A lone tryptophan stands out among the phenylalanines and lysines on the β-sheet of the target, cold shock-like protein CspA from unclassified Betaproteobacteria. The binder is a helical miniprotein of 93 residues, and each design applies its edits to the running best. All structures and binding outcomes described here come from computation, not experiment.

Target sequence: MPTGTVKWFNNTKGFGFIQPDDGSKDVFVHISAVQRAGLGTLAEGQKVQFELARGKDGKTSADNLKAL

Starting binder sequence: GKKKRKKKKKKGKGGSLEDMLADKFEDLLDDAVDAKEDGDKKKMKKLVKQAKTVANQLGLSFISDVLEVVLEEDDDKALEPVANWAESYWDDR

The first design, F62W/P81W, is expected to bind about as well as the start. It places large aromatic side chains in helices 3 and 4, but neither the start nor the variant has a reliably modelled position on the target. The extra ring surface apparently fails to anchor the binder, and the start remains the running best.

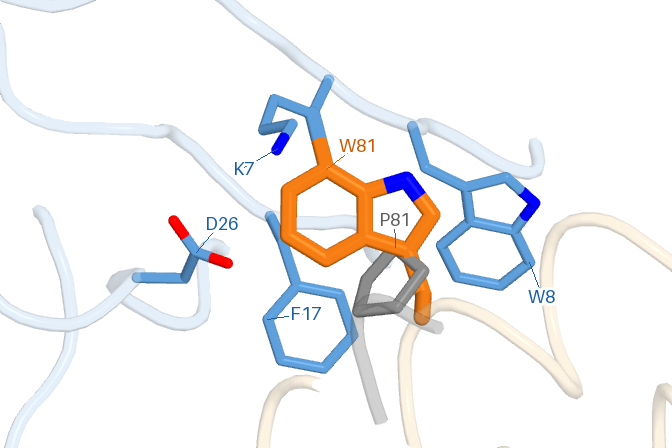
P81W is shown with target Lys7, Trp8, Phe17 and Asp26, with the old side chain gray, the new one orange and target residues blue. Each close-up shows one of several predicted models, with close polar atoms joined by dashes; a bond that most other predictions lack is treated as absent in the text.

E73F/K77L is expected to be a weaker binder than the start. Two charged residues, in helix 3 and the following loop, become hydrophobic. The docking stays uncertain, so the loss cannot be traced to a contact, and the edits are dropped.

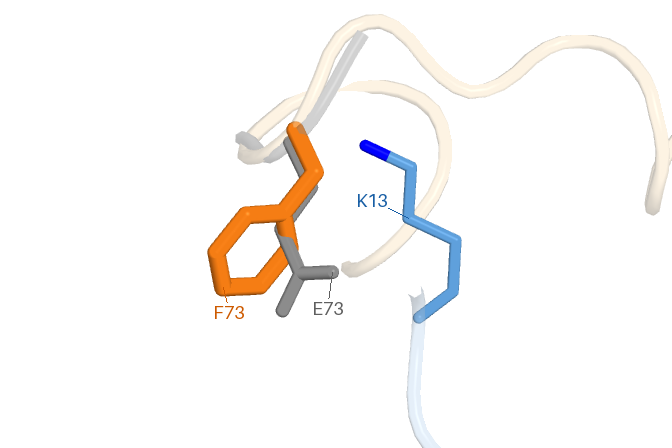
E73F appears near target Lys13, with the old binder laid onto the new pose.

With F62L/V82L, predicted binding is essentially unchanged. Leucine replaces a ring in helix 3 and a shorter, β-branched side chain in helix 4. Both positions stay hydrophobic, no definite binding mode emerges, and the pair is not adopted.

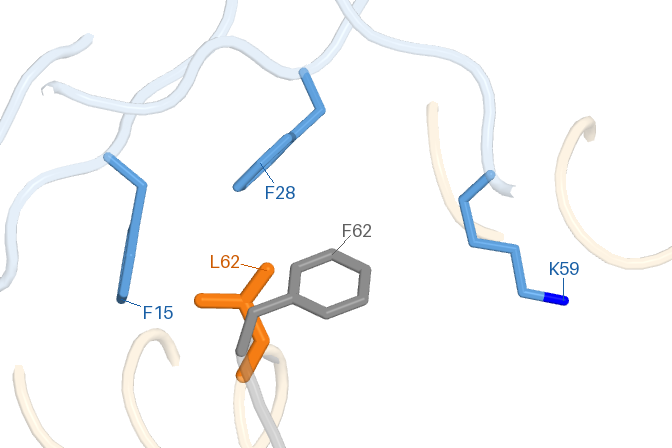
F62L is shown with target Phe15, Phe28 and Lys59.

F62S/P81R yields what is expected to be a weaker binder. A small hydroxyl replaces the helix 3 ring, and a long cation replaces the helix 4 proline. Lost nonpolar surface is a possible cause, though there is no dependable complex in which to check it.

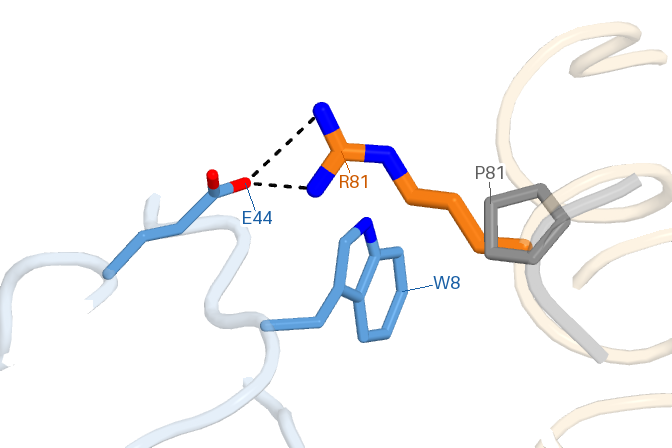
P81R appears with target Trp8 and Glu44, with the old binder superimposed on the new pose.

For V69Y/D75N, the expectation is again a weaker binder. Tyrosine adds bulk to helix 3, while asparagine removes a charge from the adjoining loop with little change in shape. The binder's placement is unresolved, and the two effects cannot be separated.

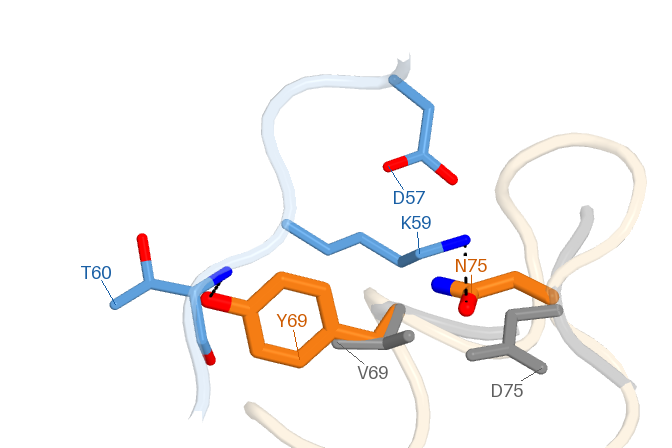
V69Y/D75N is drawn with target Asp57, Lys59 and Thr60, with the old binder laid onto the new pose.

D65V/E73L is also expected to be a weaker binder than the start. Helix 3 trades two carboxylates for aliphatic groups. Less negative charge may suit a lysine-bearing target poorly, but the models are too uncertain to identify a lost partner.

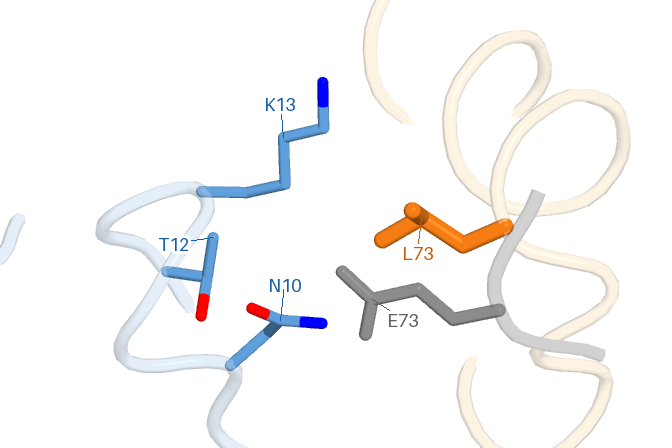
E73L is shown with target Asn10, Thr12 and Lys13.

E73D/E87D leaves expected binding about where it was. Each acid, one in helix 3 and one in helix 4, shortens by a methylene and keeps its charge. The binder still has no settled orientation, and both glutamates stay.

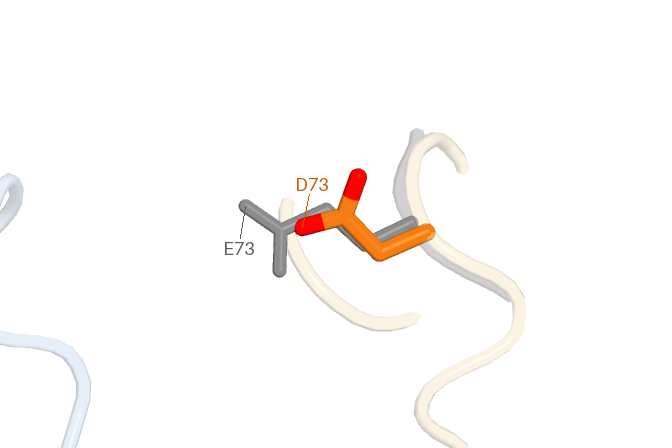
E73D is shown with the old binder laid onto the new pose and no target residue near enough to draw.

From E73N/W85N comes a design expected to be a weaker binder. It loses a charge in helix 3 and a large indole in helix 4. All three designs that remove the acid at binder position 73 fare worse, whereas the aspartate design holds level. This suggests that the charge is useful, although each carries a second edit and none docks convincingly.

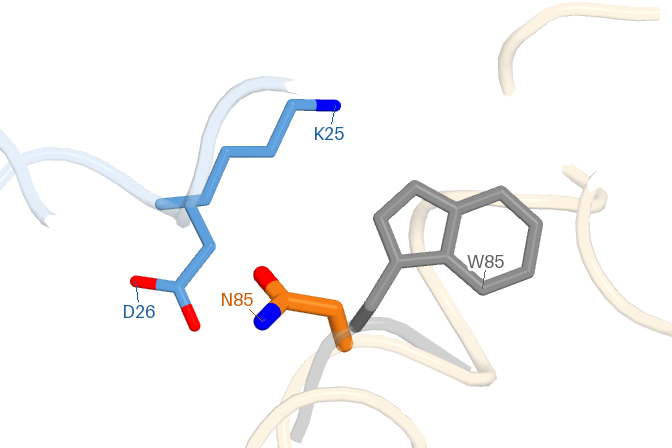
W85N appears with target Lys25 and Asp26, with the old binder superimposed on the new pose.

A78P is expected to be a stronger binder than the start and becomes the running best. The complex now has a well-defined arrangement, in which Pro78, at the beginning of helix 4, rests against target Trp8. Proline rings pair well with aromatic faces and are readily accommodated in a helix's first turn. The gain belongs to this single edit and plausibly reflects both the ring contact and a stiffer local backbone.

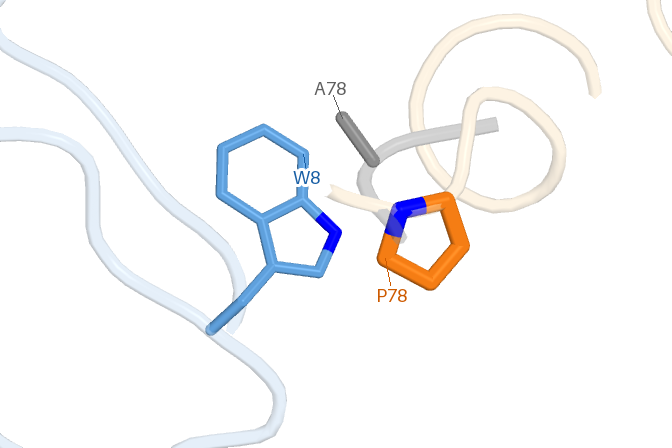
A78P is shown beside target Trp8.

S88A/W90F is expected to be neither a stronger nor a weaker binder than the running best. In helix 4, Ser88 hydrogen-bonds to target Lys59, whereas Ala88 touches target Lys25. Neither aromatic residue at position 90 holds a consistent contact. Elsewhere, binder Asp65 meets target Phe15, and binder Val66 and Asp75 gain a packing contact and a hydrogen bond, respectively, with target Trp8. Binder Trp85, however, loses target Lys59. These changes may cancel out, and the edits are not kept.

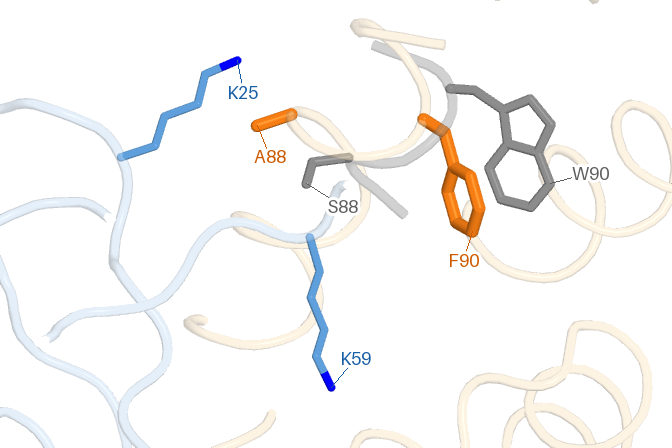
S88A/W90F is shown with target Lys25 and Lys59.

V82L/Y89Q gives what is expected to be a stronger binder, and both helix 4 edits are carried forward. Val82 touches target Trp8 and Phe17, while Leu82 contacts only Phe17. Tyr89 lies against target Asp57, whereas Gln89 runs alongside target Lys59 and hydrogen-bonds to both the backbone and side chain of target Thr60. The binder also shifts, bringing its Phe62, Ile63 and Asp65 against target His30, Phe28 and Phe15, respectively. A flexible amide that can donate and accept hydrogen bonds seems well matched to this strand, but the leucine and the wider helix 3 contact may matter as much.

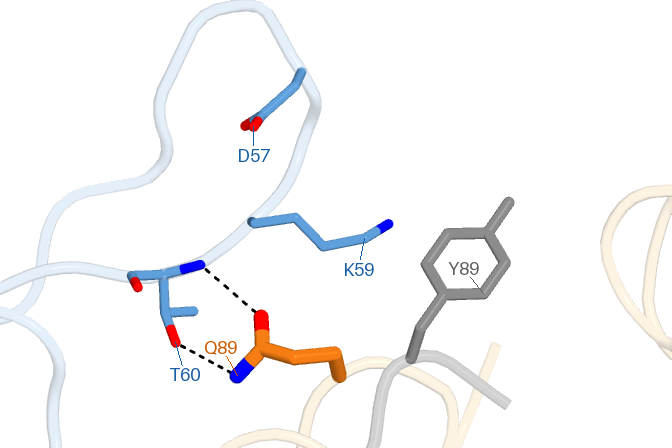
Y89Q is shown with target Asp57, Lys59 and Thr60.

E72Y/L82P is expected to be a far weaker binder and is discarded. In the running best, Glu72 of helix 3 forms a salt bridge with target Lys13, and Leu82 covers target Phe17. The variant no longer docks reliably. Tyrosine cannot supply the charge pairing, and a proline beyond the first turn of helix 4, directly after Pro81, probably distorts the backbone. Either could account for the loss.

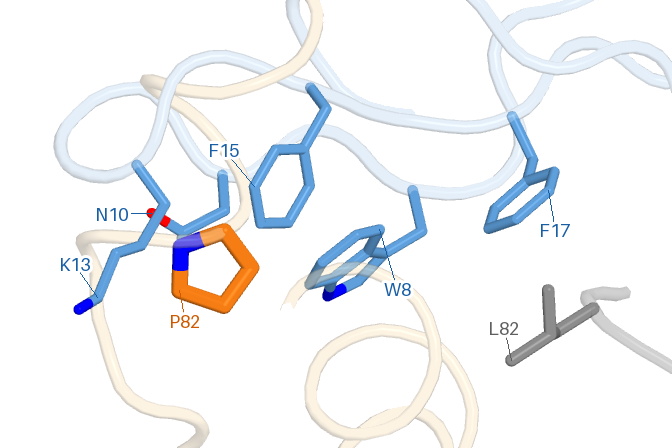
L82P is drawn with target Trp8, Asn10, Lys13, Phe15 and Phe17, with the variant laid onto the earlier design's pose.

With D65E/K77R, a stronger binder is expected, and this design becomes the running best. Glu65 in helix 3 leans on target Phe15, as the aspartate does. Arg77 in the loop preserves the lysine's contact with target Trp8 and its salt bridge to target Glu44. Since the partners are the same, the contacts alone do not explain the gain. Glutamate's longer reach may help, as may a flat guanidinium group next to an indole.

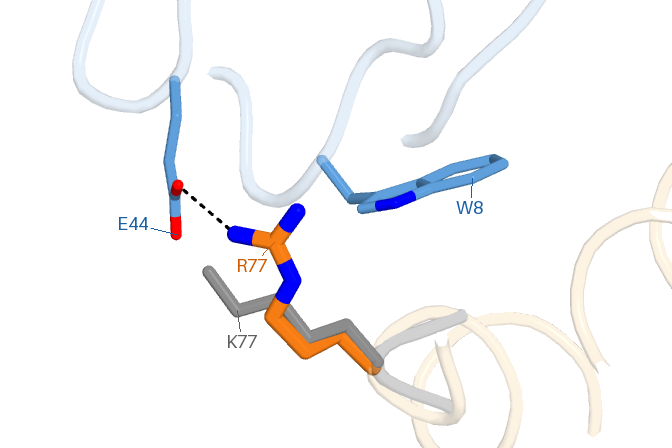
K77R is shown with target Trp8 and Glu44.

S64A makes no appreciable difference to predicted binding. Neither serine nor alanine at this helix 3 position engages the target consistently. Alanine's greater helix propensity brings no evident benefit, so Ser64 stays.

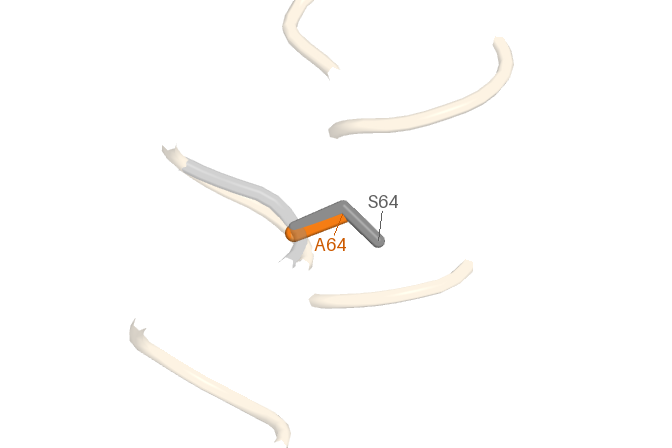
S64A is shown with no target residue close enough to draw.

K49R/F62L is expected to be a stronger binder and takes over as the running best. Position 49 in helix 2 has no persistent target contact with either side chain. In helix 3, Leu62 sits against target Phe28 and His30, as Phe62 does. Leucine may fit that surface more comfortably, but an indirect effect of Arg49 cannot be excluded. F62L brings no gain when paired with V82L on the starting binder, so any benefit from it may require an established interface.

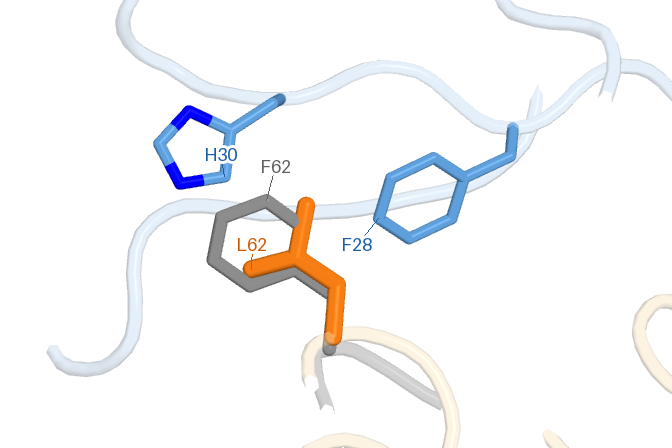
F62L is shown with target Phe28 and His30.

For N56Y/S61P, expected binding is on a par with the running best. The edits add a ring to helix 2 and a proline at the beginning of helix 3. Neither position has a lasting target partner before or after, which is consistent with the outcome, and neither edit is retained.

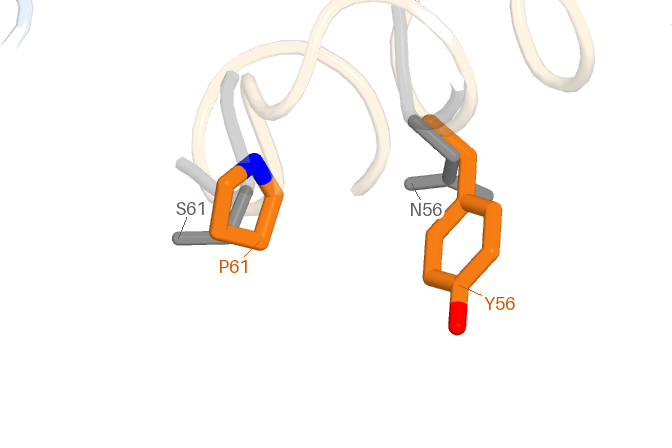
N56Y/S61P is shown with no target residue within drawing range.

S61P/W90F is likewise expected to be a comparable binder, leaving the running best in place. Pro61 again finds no regular partner. Binder Trp90 by now contacts target Lys59, and phenylalanine maintains that contact, suggesting that either ring can lie along the lysine's aliphatic stem.

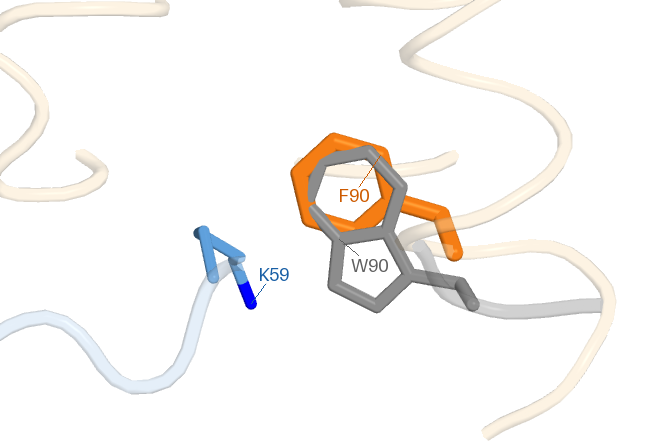
W90F is shown beside target Lys59.

E65N/L82V produces what is expected to be a much weaker binder and is rejected. Asn65 still touches target Phe15, Val82 still touches target Phe17, and binder Val66 gains a contact with that same Phe17. The losses lie further along helix 4: Asn84 gives up target Lys25 and its hydrogen bond to the backbone of target Asp26, and Trp85 also parts from Asp26. The shorter valine may seat the helix differently, and the missing negative charge may contribute, but this design isolates neither effect.

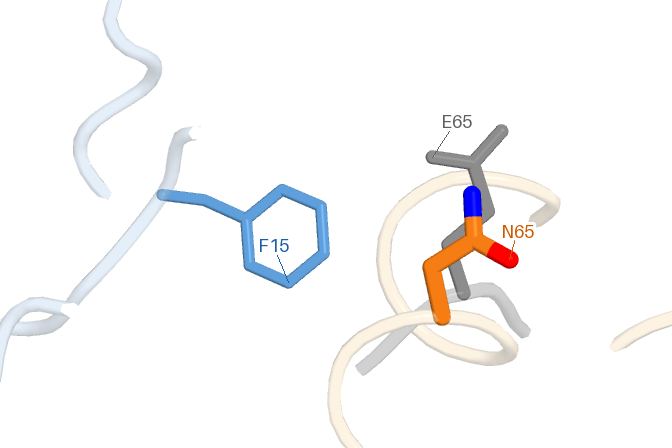
E65N is shown beside target Phe15.

The overall best design is K49R/F62L/D65E/K77R/A78P/V82L/Y89Q. It is expected to be a far stronger binder than the start, and its interface is predicted with confidence.

Final binder sequence: GKKKRKKKKKKGKGGSLEDMLADKFEDLLDDAVDAKEDGDKKKMKKLVRQAKTVANQLGLSLISEVLEVVLEEDDDRPLEPLANWAESQWDDR

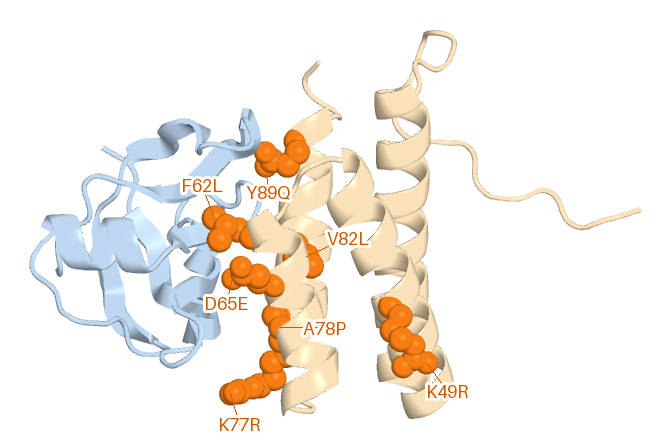
The whole final complex is shown with the target pale blue, the binder pale orange and the side chains that differ from the start as orange spheres.

The predictions favor a binder that covers the target's aromatic face with helices 3 and 4 and the loop between them. Target Trp8 is surrounded by binder Val69, Arg77 and Pro78, with a hydrogen bond from Asp75; the proline is the only edit whose benefit is seen in isolation. Target Phe15 takes binder Glu65, Val66 and Val69, while target Phe17 takes binder Pro81, Leu82 and Trp85. Aliphatic side chains at binder positions 62 and 63 cover target Phe28, and the large ring of binder Trp85 reaches across several strands.

Around this core, the models favor complementary polar groups. Binder Glu18, Glu72 and Glu87 pair with target Lys59, Lys13 and Lys25, respectively, and binder Arg77 pairs with target Glu44. Binder Glu73 hydrogen-bonds to target Asn10, and amides at binder positions 84 and 89 bond to target Asp26 and Thr60. Binder positions 56, 61 and 64 tolerate the edits tried, and position 90 accepts either tryptophan or phenylalanine.

On the evidence of paired edits, the predictions argue against removing the acids at binder positions 65, 72 and 73, replacing Trp85 with a small polar residue, or exchanging Leu82 for valine or proline. They favor compact nonpolar side chains on the target's rings, bordered by charges and amides that each have a partner.